Engineer: What surface does this minibinder cover? Its target is an oxidoreductase from Mycobacterium tuberculosis.

The target sequence is: MPALLRGLARSGRDRSAFEVSCEVMVATGADDAELAAACTATRKQIAFYGSTPAYRKVLEQHGWGDLHPELHRLSKLGEWEAMGGLIDDEMLGAFAVVGPVDTIAGALRNRCEGVVDRVLPIFMAASQECINAALQDFRR

The starting binder, 89 residues long, is: SREDLEDRFDFLEFQFYMLVGSSNVNFTKKQKDLIERAKKLIKRIKEKLDGDDASDETIREIERMLEELQRLLRELMRELFKQYAVDIR

Analyst: It covers an aromatic helical patch around target F48 and Y49, a strand from R118 to M124, and neighboring helices. The binder's first helix lies on the patch, while the following loop, third helix and tail meet the strand. Every structure and outcome here is a computer prediction, with nothing measured in a lab.

Engineer: What comes of S to V at position 22 with A to Y at position 85?

Analyst: Binder S22 rests on target I122, and A85's backbone hydrogen-bonds to target R118. Predicted binding is weaker. The valine adds target M124 and the tyrosine covers R118 through L120, but the binder shifts and its loop loses hydrogen bonds to the target backbone, which may outweigh the gains.

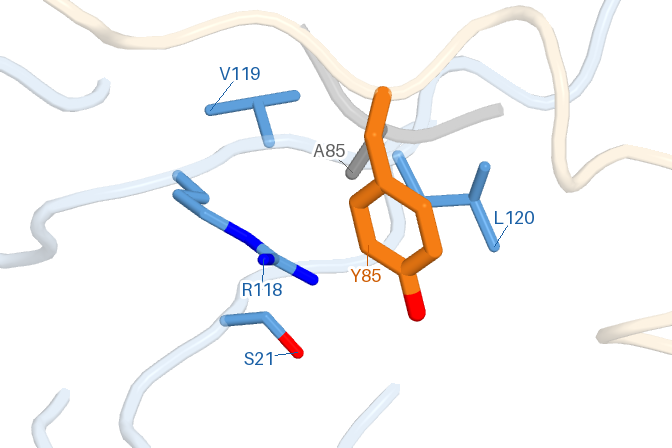
A to Y at position 85 is shown by target R118, V119 and L120, with the old side chain gray, the new one orange and the target blue. Here and below, any dashes link polar atoms that lie close in one sampled model; the text counts only contacts that most of the models share.

Engineer: And F to N at position 14?

Analyst: Binder F14 lies against target F48 and Y49. The mutation is predicted to improve binding, and this design becomes the parent sequence for further mutations. Asparagine keeps F48 and hydrogen-bonds to target Q45. The binder also repositions, pairing its D7 with target K76, so the benefit may extend beyond one residue.

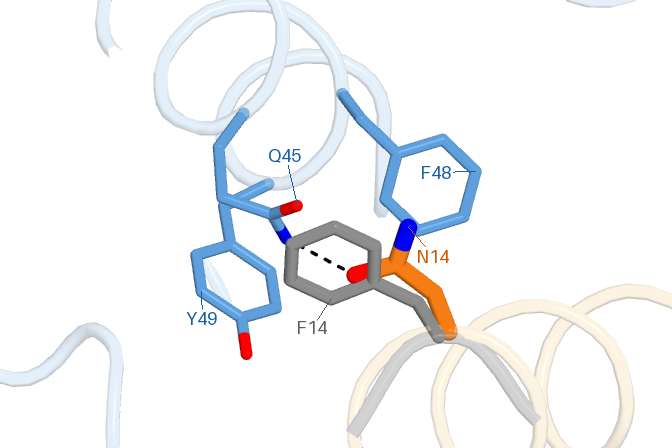
F to N at position 14 is shown near target Q45, F48 and Y49, with the old binder overlaid on the new pose.

Engineer: What about N to P at position 14 with A to G at position 85?

Analyst: Binder N14 bonds to target Q45, while A85 now only grazes the strand. The pair is expected to reduce affinity. Proline meets target Y49 and Y55 in a shifted pose lacking the K76 salt bridge. Proline may distort the helix, though glycine could contribute too.

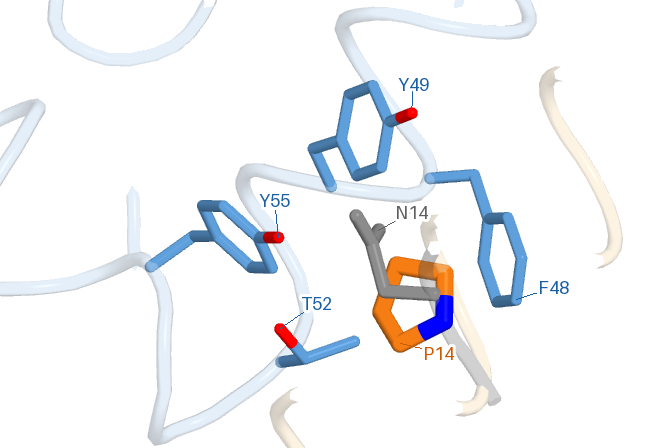
N to P at position 14 is shown near target Y49 and Y55, with the old binder overlaid on the new pose.

Engineer: How do F to V at position 11 and V to G at position 86 fare?

Analyst: Binder F11 contacts target Y49 and T52. V86 pairs backbones with target V119 and touches L135 and F138. Predicted binding is far weaker, and no reliable arrangement emerges. Trimming two separate hydrophobic contacts plausibly loosens both ends of the interface, but neither mutation can be singled out.

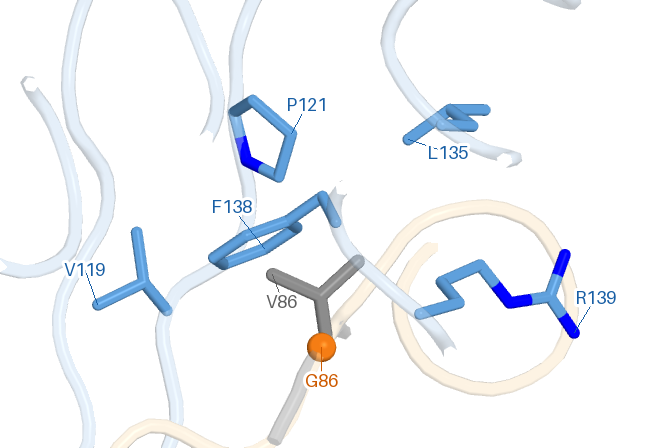
V to G at position 86 appears with target V119, L135 and F138.

Engineer: What does N to D at position 14 do?

Analyst: The parent's asparagine engages target Q45 and F48. This mutation is predicted to impair binding greatly. Aspartate keeps both contacts, so they don't explain the drop. One possibility is the cost of partly burying a negative charge beside an aromatic ring.

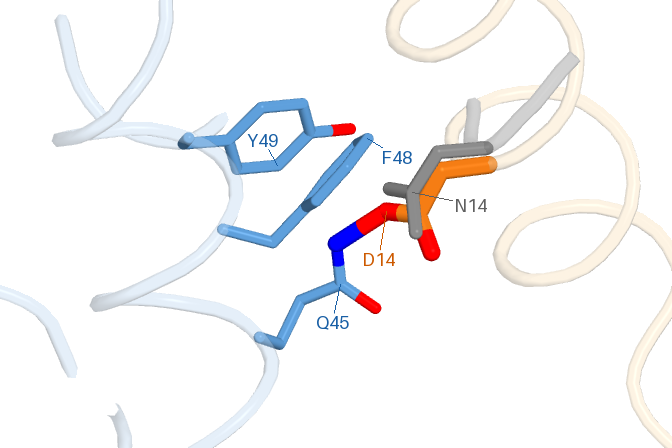
N to D at position 14 appears with target Q45, F48 and Y49.

Engineer: And S to K at position 23 with V to F at position 25?

Analyst: In the binder's loop, S23 has no consistent partner and V25 only brushes target Q128. The pair is predicted to strengthen binding, and both enter the parent sequence. Phenylalanine settles on target L120, lysine skims A126 through Q128, and neighboring binder residues hydrogen-bond to the target backbone at P121 and F123. The loop may be better seated.

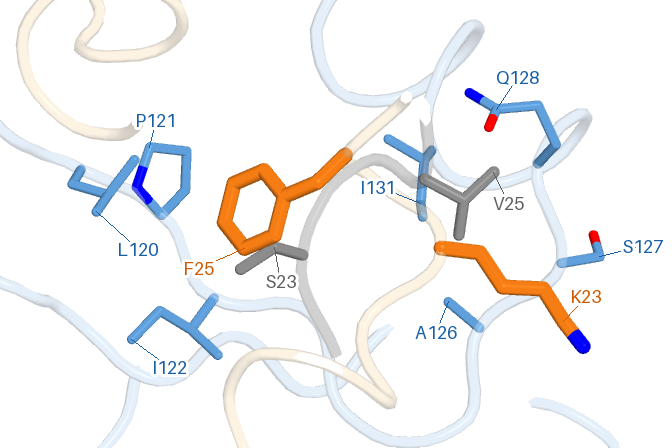
S to K at position 23 and V to F at position 25 appear with target L120, S127 and Q128.

Engineer: In the tail, what about D to E at position 87 with I to L at position 88?

Analyst: Binder D87 hardly reaches the target. I88 nestles among target R109, C112, V119 and F138, pairing backbones with D117. Predicted binding is about the same, so the parent sequence stays. Leucine fills the same site, and glutamate forms a salt bridge with target R118, perhaps too exposed to add much.

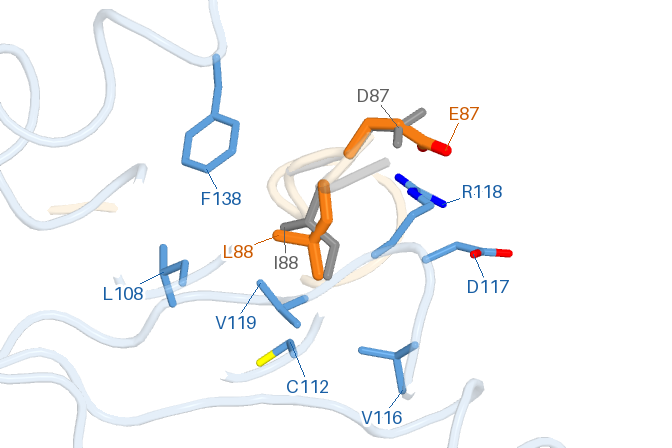
D to E at position 87 and I to L at position 88 appear with target C112, R118 and F138.

Engineer: What happens with K back to S at position 23?

Analyst: Binder K23 lightly touches target A126 through Q128 and I131. Reverting it is predicted to weaken binding. Serine just grazes target F123, and binder M18 loses target M124. Lysine therefore contributes in this setting, although its sparse contacts don't show how.

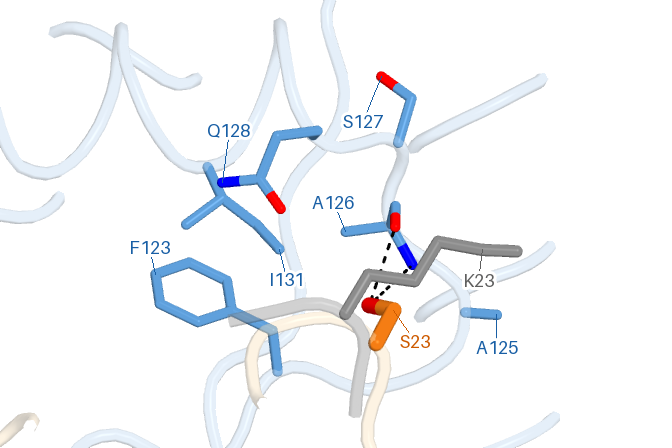
K to S at position 23 is shown by target F123, S127 and Q128.

Engineer: And D to R at position 87?

Analyst: Binder D87 sits at the fringe of target D117, R118 and F138. Expected affinity is essentially unchanged. Arginine lies against target R118 despite their like charges, suggesting that charge matters little here.

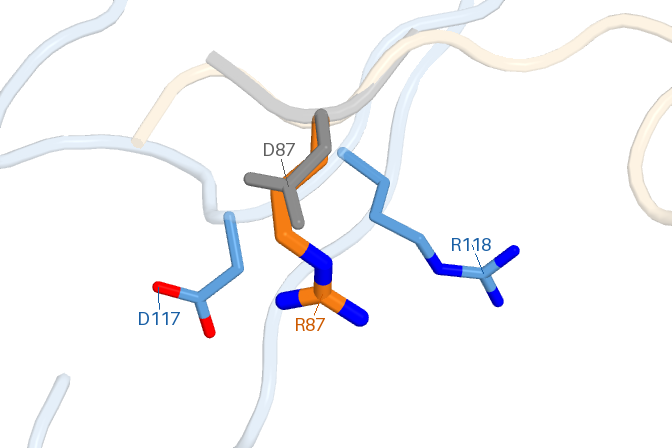
D to R at position 87 is shown by target D117 and R118.

Engineer: How about F to Y at position 81 with I to T at position 88?

Analyst: Binder F81, in the third helix, covers target R118 through L120, and I88 sits by target C112. Predicted binding holds level. Tyrosine preserves the ring's packing. Threonine gives up target V119 and F138 but hydrogen-bonds to the backbone of V116 and D117, possibly compensating.

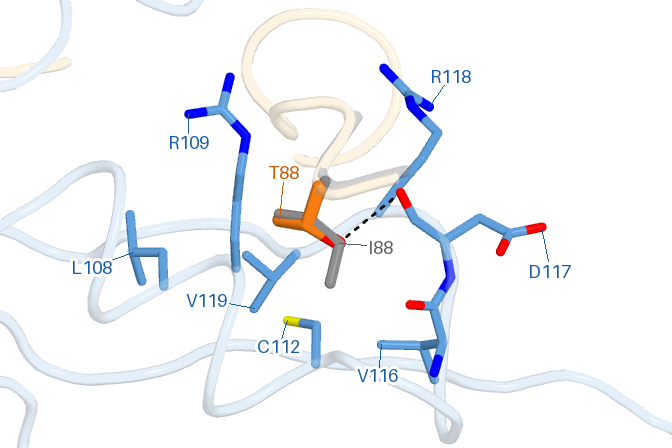
I to T at position 88 appears with target C112, V116 and D117.

Engineer: And I to L at position 88 with R to Q at position 89?

Analyst: Binder I88 and R89 both contact target D117. Predicted binding is again similar. Leucine retains the backbone pairing and comparable packing, while glutamine scarcely meets D117, so the terminal arginine seems dispensable.

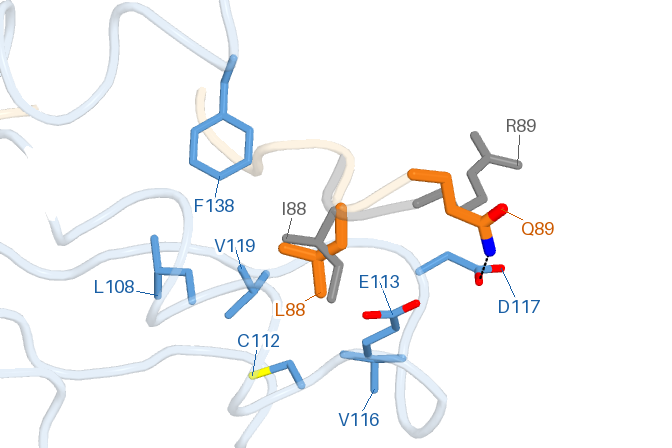
I to L at position 88 and R to Q at position 89 appear with target C112, D117 and V119.

Engineer: What of K to S at position 23 with F to E at position 81?

Analyst: Binder K23 lies near target S127, and F81 covers the strand. The design is expected to reduce affinity. Serine bonds to the target backbone at F123 and A126, while glutamate keeps only the L120 packing and approaches target E23. Repulsion and lost packing may hurt, but the serine mutation is already unfavorable alone.

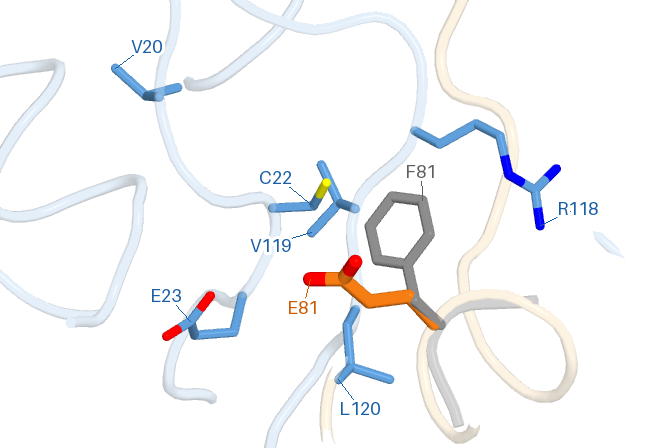
F to E at position 81 is shown near target E23, R118 and L120.

Engineer: What does M to F at position 18 do?

Analyst: Binder M18 reaches among target M25, Q45, Y49, I122 and M124. The mutation is predicted to impair binding. Phenylalanine keeps all but Y49, and binder S22 loses its hydrogen bond to target F123. A rigid ring may fit less comfortably than flexible methionine.

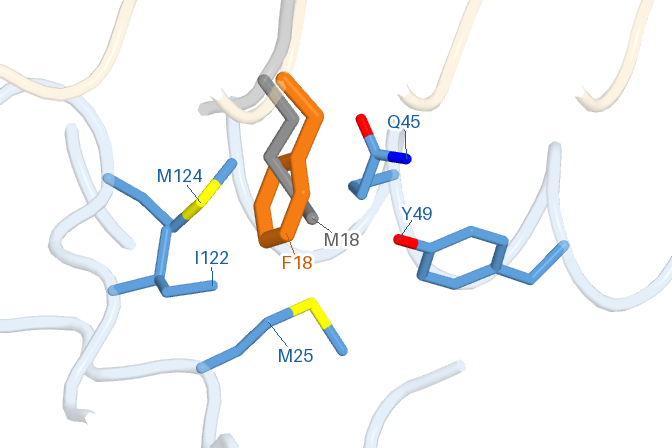
M to F at position 18 is shown among target M25, Y49, I122 and M124.

Engineer: And F to M at position 11 with S to Q at position 22?

Analyst: Binder F11 now touches target Y49 and Y55, and S22 bonds to target F123's backbone. The pair is expected to enhance affinity, giving a new parent sequence. Methionine contacts target M1, F48, T52 and Y55. Glutamine keeps the hydrogen bond and adds packing against target I122 and F123. Broader contact at either site could be responsible.

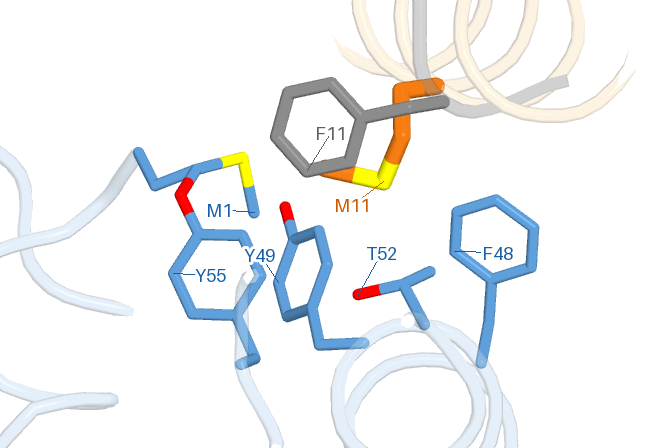
F to M at position 11 appears with target M1, F48, T52 and Y55.

Engineer: How does D to K at position 7 fare?

Analyst: Binder D7 forms the salt bridge with target K76. Predicted binding is weaker. Lysine instead touches target P53 and hydrogen-bonds to H72, apparently a poor exchange for the charge pair.

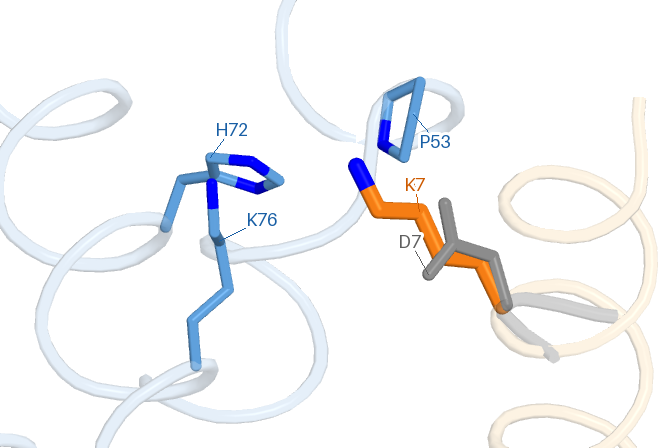
D to K at position 7 appears with target P53, H72 and K76.

Engineer: What about M to F at position 18 with D to T at position 87?

Analyst: Binder M18 now contacts target Q45, I122 and M124, while D87 remains peripheral. The design is predicted to weaken binding. Threonine stays peripheral and phenylalanine adds target M25, but binder D10 and K23 lose packing. The ring is the likelier cause, given its earlier result alone.

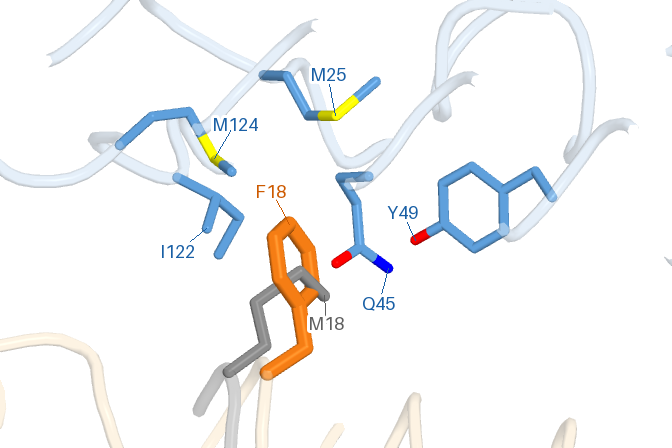
M to F at position 18 is shown by target M25, Q45, I122 and M124.

Engineer: And A to N at position 85 with R to L at position 89?

Analyst: Binder A85 touches target R118 and L120, with a backbone hydrogen bond to R118, and R89 brushes target D117. Expected affinity stays about the same, and neither mutation is kept. Asparagine retains only the R118 packing and leucine hardly engages, suggesting some tolerance at both positions.

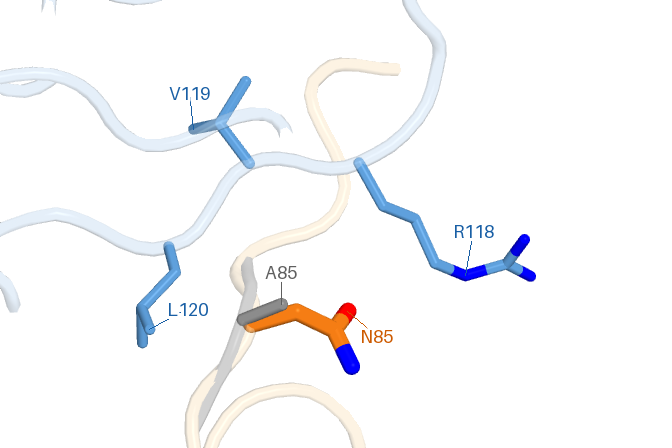
A to N at position 85 is shown by target R118, V119 and L120.

Engineer: Which design comes out best overall?

Analyst: The one carrying M11, N14, Q22, K23 and F25. Its predicted binding is far stronger than the starting binder's, and its interface is modelled with confidence.

Its sequence is: SREDLEDRFDMLENQFYMLVGQKNFNFTKKQKDLIERAKKLIKRIKEKLDGDDASDETIREIERMLEELQRLLRELMRELFKQYAVDIR

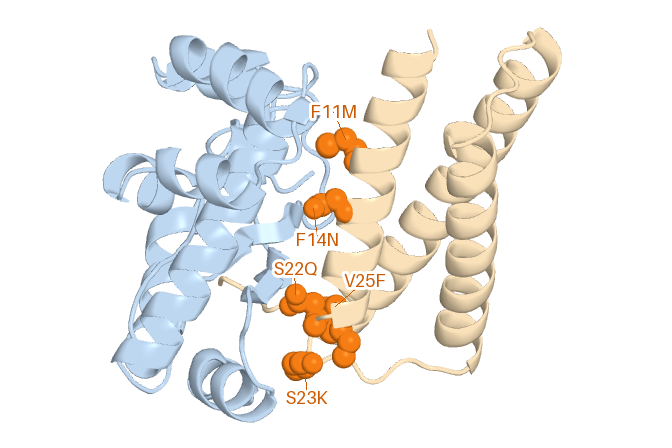
The whole complex is shown with the target pale blue, the binder pale orange and the mutated side chains as orange spheres.

Engineer: So what does this target want from a binder?

Analyst: On the binder's first helix, the predictions favor an acidic residue at 7 facing target K76, a neutral amide at 14 for target Q45, and flexible methionine at 18. In the loop they favor lysine at 23. Binder M11, Q22 and F25 add packing, though each arrives with another mutation.

Along the target strand, they favor an aromatic ring at binder position 81, valine at 86, and backbone pairing at 86 and 88. Position 88 accepts isoleucine, leucine or threonine, while 87 and 89 are permissive.

They argue most strongly against aspartate at 14 and against shrinking 11 and 86 together. Lysine at 7, phenylalanine at 18 and serine at 23 are also disfavored. So are proline at 14, glutamate at 81, and valine at 22 with tyrosine at 85, though that evidence comes only from paired mutations.